# Designing an antibody against an acylphosphatase

The surface covered by the binder consists mainly of the target's strands, together with neighbouring loops and a small patch of helix. The target is an acylphosphatase from Hyphomicrobiales, possibly one domain of the full protein, and the binder is an antibody Fv.

Target sequence: MSTPRPVSVRLVFRGRDLGAGFAAFAAERLARYALDGRVVATGPSEVAVEAAGHPALVDMLEVGCSIGPLDAVVLDVERRDGPA

Starting design: VH: EVQLVESGGGLVQPGGSLRLSCAASGFTLYNAWIHWVRQAPGKGLEWVASIRSILGAISYADSVKGRFTISADTSKNTAYLQMNSLRAEDTAVYYCARSVLMYFDYWGQGTLVTVSS VL: DIQMTQSPSSLSASVGDRVTITCRASQSVDNNVAWYQQKPGKAPKLLIYSADLLESGVPSRFSGSRSGTDFTLTISSLQPEDFATYYCQQSYESPPTFGQGTKVEIK

In silico complex, binder last:
Amino acid sequence: MSTPRPVSVRLVFRGRDLGAGFAAFAAERLARYALDGRVVATGPSEVAVEAAGHPALVDMLEVGCSIGPLDAVVLDVERRDGPA
Amino acid sequence: EVQLVESGGGLVQPGGSLRLSCAASGFTLYNAWIHWVRQAPGKGLEWVASIRSILGAISYADSVKGRFTISADTSKNTAYLQMNSLRAEDTAVYYCARSVLMYFDYWGQGTLVTVSS
Amino acid sequence: DIQMTQSPSSLSASVGDRVTITCRASQSVDNNVAWYQQKPGKAPKLLIYSADLLESGVPSRFSGSRSGTDFTLTISSLQPEDFATYYCQQSYESPPTFGQGTKVEIK
């Protein structure tokens, strides 16, 4: 039981000044954590990310993107867990 | 640039064995999902096996379980498919592919395996 | 296993035609469908992922859509290089499964 089962998630970050800069920030975090995933929607007030991997690293992705880069304001995060 | 190059295909008798190789370049295989997907002549695509070395994750299609073994040598950035107890229905072009979320974004050129008496 | 059923199995079309290919999943797969193009003697090439997202480098004449468990690949104005076989694929659950293919031929 040293390695939990991978999880898959869809995360929707909502706020202000998101856009391409926030999308690039999210993509960098996916790579940093070795998560399987993509940014699947990008807008100025909403960015959606799909990811799969170790549950602790998925949680770190969610937290890191909720803080975001200095020039973005994240106001809300919606998380939907996918099939195991 | 991302490339996958398969090798090791050929003609083999039923019950025989063959090992395919997939040399990856332009990315670190250790971190990636790597798959074998096959296509029988004139037919569609069938997923065969997957590996992600960083997770120790391996899975097989039911049609090949117990006969095929996927593995990787990360120091050579190369994946392998060991095929044992080959049958006529295993005749196909075998593609090596990478995926993101099980969407196969890069494919090799394929290597032909023919299982015939 | 989730079955992906394509229609038609083949079609004939002229350069400039609008072409529509349909794929139906045997159960819900959310939006987790991809479309691939395969030319004779070549590997498949990813065109569309997540039902309607265009892969980088793919021409904008290709588009995808979803209605329930029905997925559609559309080529708005067929070009000479688009004569190929097209496959759908679900990525919703293991094993990933492909449609049987649709061959697009010159009329």

All structures and effects described here are model predictions, and none has been checked by experiment. The prefixes H: and L: mark the antibody's heavy and light chains, while unprefixed residues belong to the target. Numbering is sequential along each chain. Every mutant is made from, and compared with, the working design, meaning the best so far.

## The antibody loops facing the target

Problem: What does H:S99D do in CDR-H3?

Solution: The predicted effect is negative, and the starting design stays. Neither version can be placed on the target with confidence, so contacts cannot explain the difference.

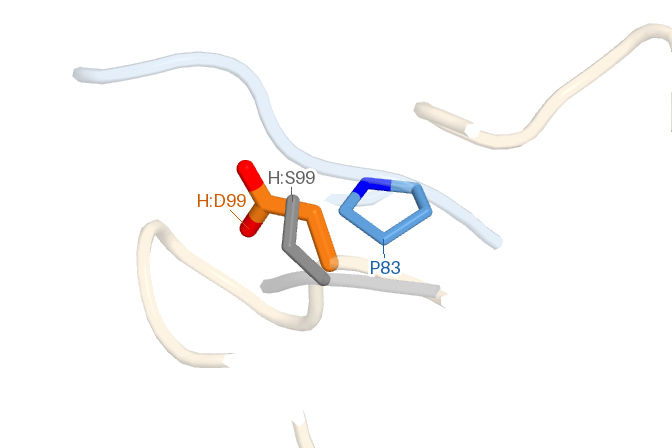
H:S99D near Pro83, with the old binder laid onto the new pose; in close-ups the old side chain is gray, the new one orange and target residues blue. Dashes in these pictures mark polar contacts in a single prediction; only those that persist from model to model count as bonds in the text.

Problem: How do H:I54V in CDR-H2, L:N32R in CDR-L1 and L:S50F in CDR-L2 fare together?

Solution: This mutant is superior by the score and becomes the working design. A defined pose emerges, in which L:Arg32 rests on Pro83 and hydrogen-bonds to the Ala84 backbone. Arginine's long stem and polar tip suit both jobs. H:Val54 and L:Phe50 make no consistent contact, but the gain belongs to the set as a whole.

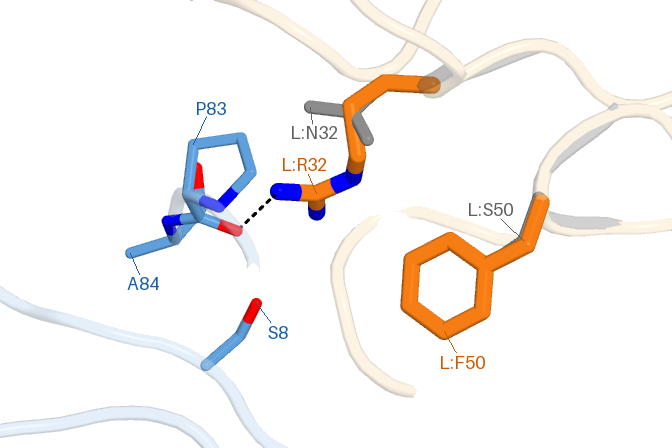
L:N32R and L:S50F with Ser8, Pro83 and Ala84, the old binder laid onto the new pose.

## CDR-H3 and the neighbouring light chain

Problem: What happens when H:V100Y and H:L101V in CDR-H3 join the framework mutation L:Y49F?

Solution: The predicted effect is strongly negative, so all three are dropped. In the working design, H:Val100 lies against Gly37 and Arg38, while H:Leu101 touches Ala52 and hydrogen-bonds through its backbone to Asp36. L:Tyr49 packs against Glu50 and hydrogen-bonds to it and Arg38. The mutant has no reliable pose. Crowding at H:100 or loss of the L:Tyr49 hydroxyl could contribute.

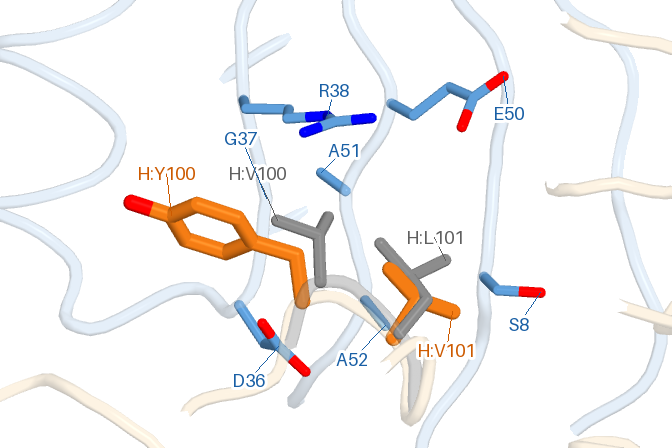
H:L101V and H:V100Y with Ser8, Asp36, Gly37, Arg38, Glu50, Ala51 and Ala52.

Problem: How does the design respond to H:L101G, H:M102A and H:D105N in CDR-H3, plus L:Y49P?

Solution: It becomes far inferior by the score, and the set is discarded. The pose is now uncertain. Glycine removes the side chain that met Ala52, asparagine lacks the charge for H:Asp105's salt bridge with Arg38, and proline cannot reproduce L:Tyr49's hydrogen bonds. H:Met102 only grazes Asp36 beforehand. No single cause can be isolated.

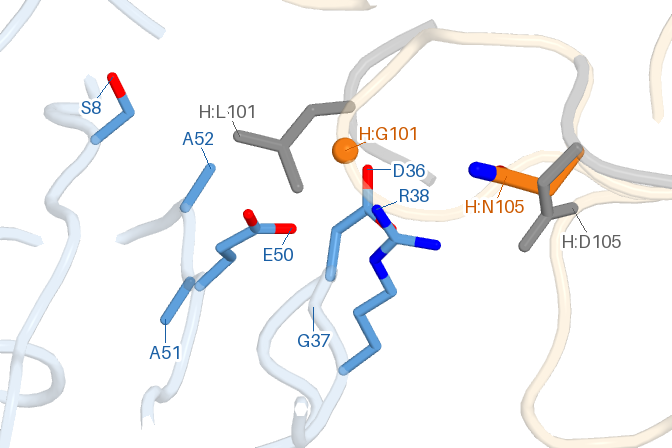
H:L101G and H:D105N with Ser8, Asp36 to Arg38 and Glu50 to Ala52, the mutant laid onto the earlier design's pose.

Problem: What comes of pairing H:D105N with L:N31H in CDR-L1 and L:L53D in CDR-L2?

Solution: A large negative effect is predicted, and the working design stands. Beforehand, L:Asn31 has no consistent partner and L:Leu53 just brushes Arg10; afterwards there is no dependable pose. Neutralising H:Asp105, the salt-bridge partner of Arg38, is a plausible contributor.

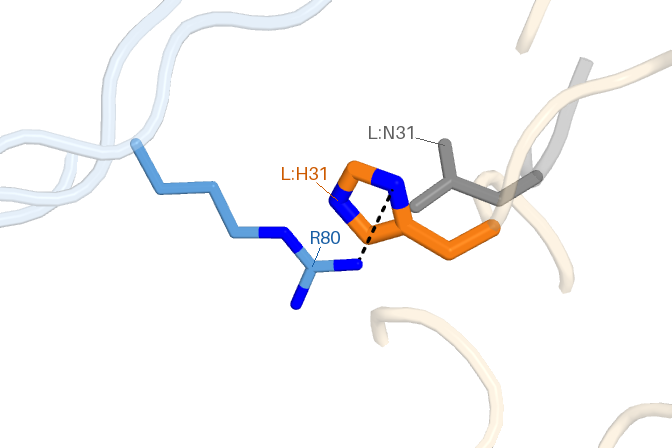
L:N31H shown with Arg80.

Problem: What does L:L53P do on its own?

Solution: The mutant is far inferior by the score and is set aside. Losing leucine's light touch on Arg10 hardly explains why the whole pose becomes uncertain. Proline restricts the backbone and lacks an amide hydrogen, so it may distort CDR-L2.

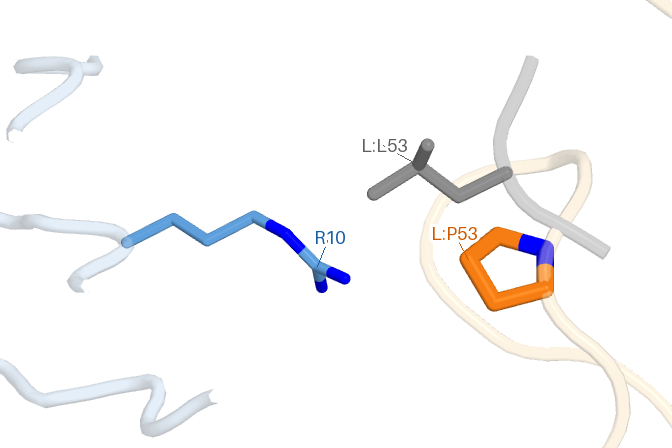
L:L53P shown with Arg10.

Problem: How does H:V100D fare in CDR-H3?

Solution: Its predicted effect is strongly negative, so valine stays. An acid near Arg38 might seem attractive, yet no confident pose results. Valine fits against Gly37 and Arg38, and a charge in that spot probably pays too much for shedding its water.

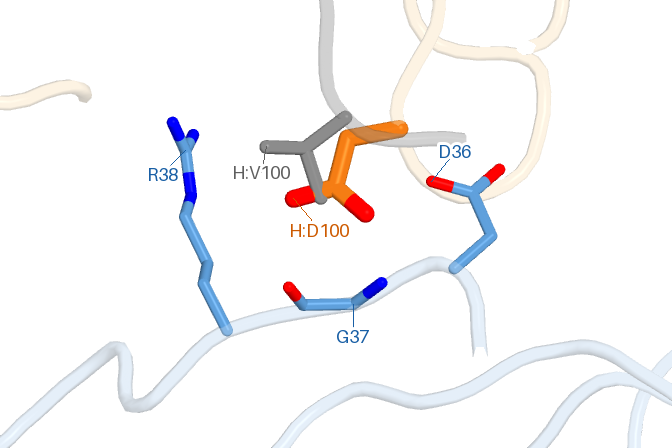
H:V100D with Asp36, Gly37 and Arg38.

## Around Arg10, Arg38 and Glu50

Problem: What follows from combining H:L101I and H:Y103R in CDR-H3 with L:N31D and L:Y49R?

Solution: The predicted effect is positive, and all four enter the working design. H:Ile101 keeps the backbone bond to Asp36 and extends its packing from Ala52 to Asp36, Glu50 and Ala51. Two positions without steady partners gain salt bridges: H:Arg103 with Glu50 and L:Asp31 with Arg10. L:Arg49 trades tyrosine's hydrogen bonds for a salt bridge with Glu50, packing against it and Val40. L:Phe50 now meets Glu50 too.

Both new arginines, along with H:Arg98, lie near the like-charged Arg38. The added packing and charge pairing apparently outweigh that repulsion, though individual shares are unknown.

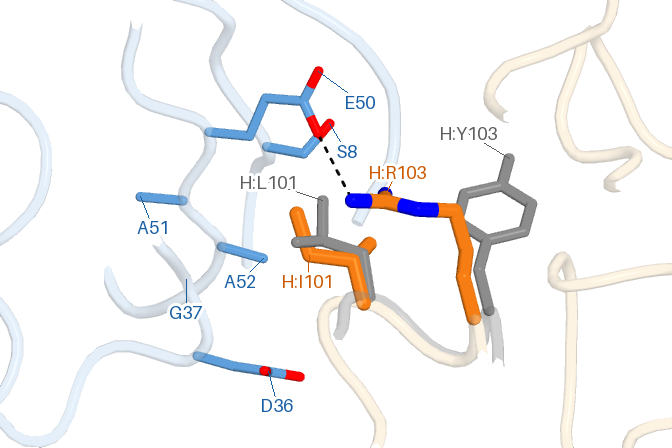
H:L101I and H:Y103R with Ser8, Asp36, Gly37, Glu50, Ala51 and Ala52.

Problem: What is the effect of L:V29I in CDR-L1?

Solution: The mutant is superior by the score and is carried forward. Neither residue steadily touches the target, so contacts offer no explanation. The extra carbon may help support the loop from within.

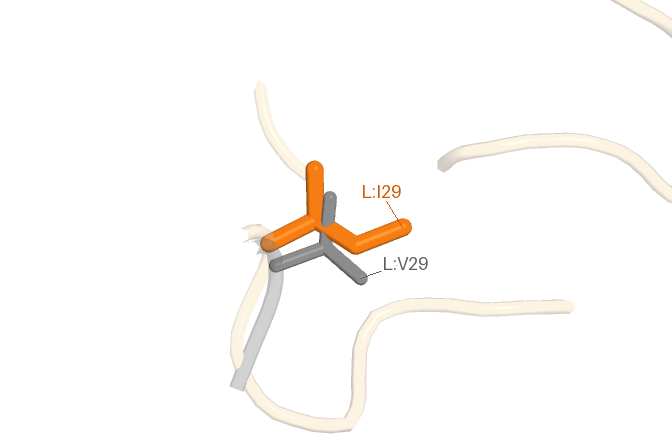
L:V29I, with no target residue close enough to be drawn.

Problem: What happens with H:D105I in CDR-H3?

Solution: The predicted effect is negative, and aspartate is retained. Isoleucine packs against Arg38 but cannot form the salt bridge. H:Trp33 and H:Arg52 gain contact with Asp36, while H:Ile101 loses it and L:Arg49 leaves Val40. With several arginines gathered here, the negative charge seems worth more than the new packing.

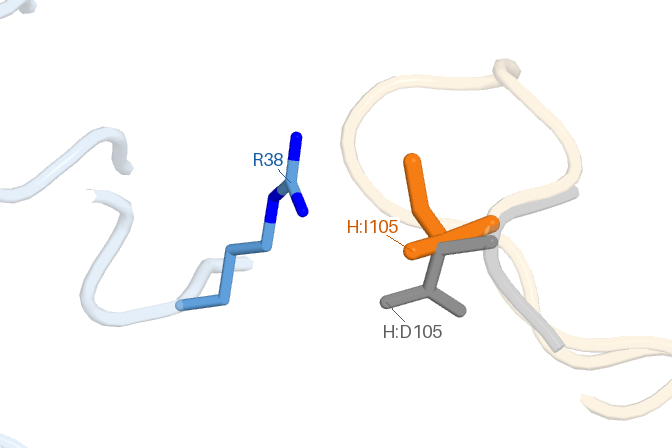
H:D105I shown with Arg38.

Problem: How do H:I101F, H:D105T, L:R32N and the CDR-L2 mutation L:E55A perform together?

Solution: By the score they are far inferior, and none is kept. The pose becomes unreliable. Both H:Asp105 and L:Glu55 give up the charges that paired with Arg38. A bulky ring replaces the well-packed H:Ile101, and a shorter side chain replaces L:Arg32, which had engaged Ser8 and Pro83. Any of these could matter.

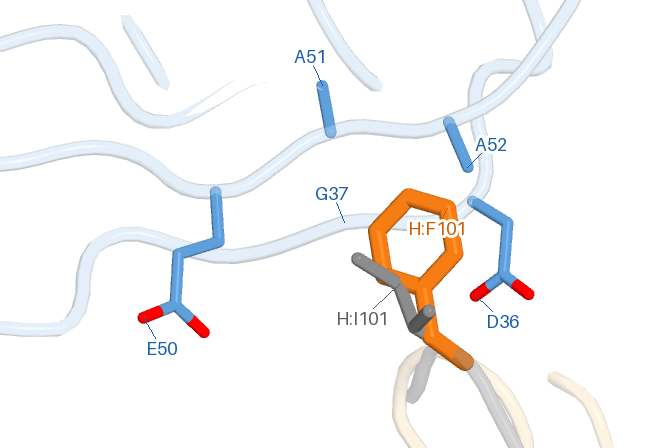
H:I101F with Asp36, Gly37, Glu50, Ala51 and Ala52, the mutant laid onto the earlier design's pose.

Problem: What does H:M102G do in CDR-H3?

Solution: A positive effect is predicted, and glycine joins the working design. Both residues only skim Asp36, so contacts do not account for the gain. Glycine may let the loop turn more comfortably.

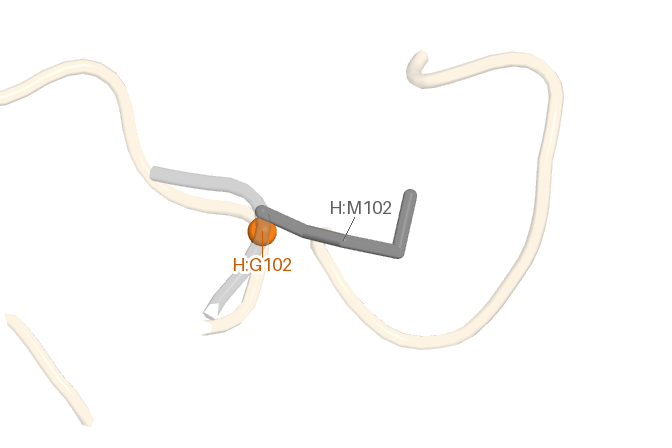
H:M102G, with no target residue near enough to be drawn.

## The flanking loops and the middle of CDR-H3

Problem: What results from L:D30Q and L:R32S in CDR-L1 with L:L53R in CDR-L2?

Solution: The mutant is far inferior by the score and is dropped. L:Gln30 preserves aspartate's contact with Pro83. L:Ser32, however, scarcely reaches Pro83 and loses arginine's hydrogen bonds to Ser8 and the Pro83 backbone.

Where leucine had brushed Arg10 and Glu50, L:Arg53 packs against Arg10 and pairs with Glu50, but lies near the positive charges of Arg10 and Arg80. L:Arg49 also ends up near Arg10. H:Arg103 leaves Glu50 and Arg38, and H:Asn31 leaves Ala31. Lost anchoring and crowded charges probably both contribute.

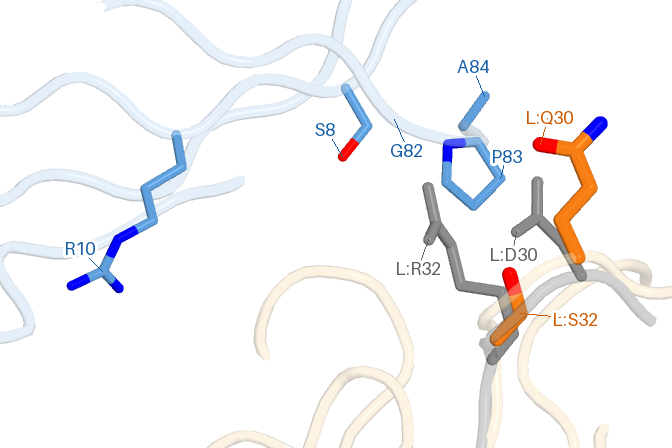
L:R32S and L:D30Q with Ser8, Arg10, Gly82, Pro83 and Ala84.

Problem: How does H:V100I compare with the working design?

Solution: The predicted effect is about neutral, so valine remains. Isoleucine makes the same contacts with Gly37 and Arg38, although H:Asn31 loses touch with Ala31. The site appears to accept one more carbon without rewarding it.

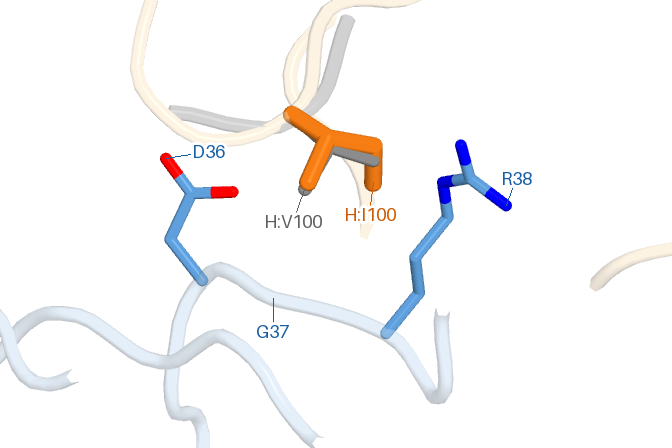
H:V100I with Asp36, Gly37 and Arg38.

Problem: What do H:R52Y in CDR-H2, H:I101L and L:L53I do together?

Solution: Their predicted effect is strongly negative, and they are discarded. No trustworthy pose remains. H:Arg52 had hydrogen-bonded to the backbone of Ala34 and Leu35, which tyrosine may be unable to mimic. Leucine at H:101 supported a pose earlier, and L:Leu53 only brushes the target. This casts suspicion on H:R52Y without isolating it.

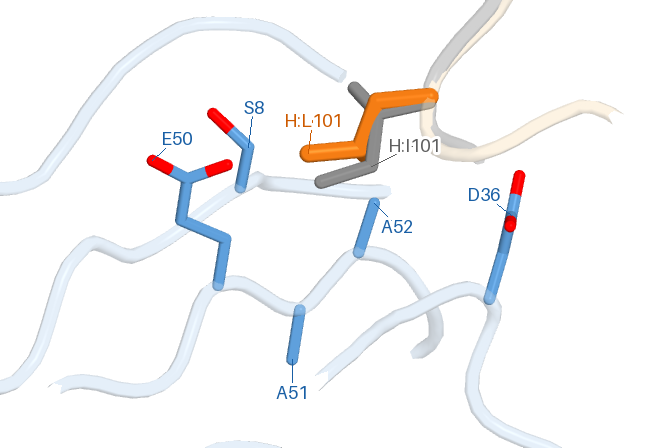
H:I101L with Ser8, Asp36, Glu50, Ala51 and Ala52, the mutant laid onto the earlier design's pose.

Problem: What is the outcome of H:V100H?

Solution: This mutant is far inferior by the score, and valine again stays. Histidine keeps the packing against Gly37 and Arg38 and adds hydrogen bonds to Arg38 and the Gly37 backbone, so the contacts alone do not explain the drop. As with aspartate, burying a polar group here may be costly.

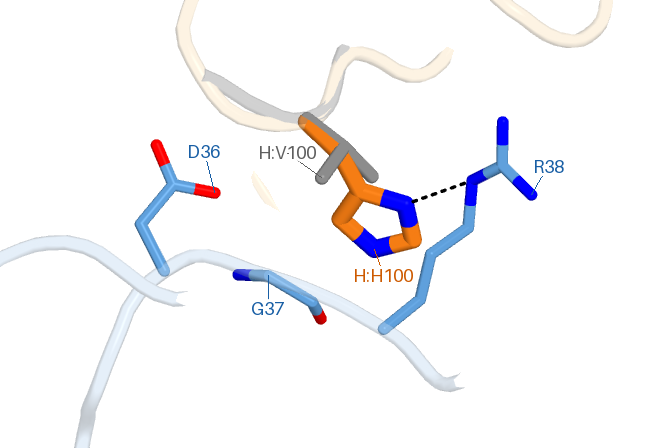
H:V100H with Asp36, Gly37 and Arg38.

## The whole interface

The best design overall carries H:I54V, H:L101I, H:M102G, H:Y103R, L:V29I, L:N31D, L:N32R, L:Y49R and L:S50F. It is far superior to the start by the score, and its interface is predicted with confidence.

Final design: VH: EVQLVESGGGLVQPGGSLRLSCAASGFTLYNAWIHWVRQAPGKGLEWVASIRSVLGAISYADSVKGRFTISADTSKNTAYLQMNSLRAEDTAVYYCARSVIGRFDYWGQGTLVTVSS VL: DIQMTQSPSSLSASVGDRVTITCRASQSIDDRVAWYQQKPGKAPKLLIRFADLLESGVPSRFSGSRSGTDFTLTISSLQPEDFATYYCQQSYESPPTFGQGTKVEIK

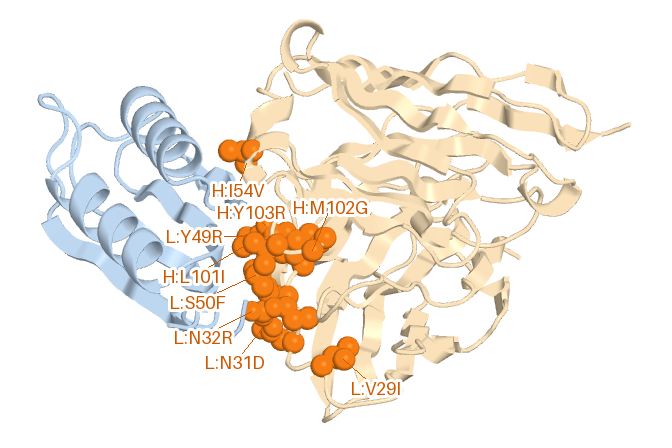
The whole final complex, with the target pale blue, the binder pale orange and side chains that differ from the start as orange spheres.

## What this target wants from a binder

At the centre, the predictions favor branched nonpolar side chains: valine or isoleucine at H:100 against Gly37 and Arg38, and isoleucine at H:101 across Asp36 and Glu50 to Ala52. Around them, they favor complementary charges. H:Asp105 and L:Glu55 meet Arg38, L:Asp31 meets Arg10, and H:Arg103 and L:Arg49 meet Glu50, with L:Phe50 lying against Arg10 and Glu50.

At the edges, the favored design uses long hydrogen-bond donors, H:Arg52 for the Ala34 and Leu35 backbone and L:Arg32 for Ser8 and Pro83. Many of these preferences rest on grouped mutations, whereas H:Gly102 and L:Ile29 each help individually, perhaps by shaping their loops.

The predictions argue against polar or charged residues at H:100, proline at L:53 and removing the charge at H:105. Less directly, they also disfavor shortening L:Arg32, replacing H:Arg52 and adding further positive charge beside Arg10.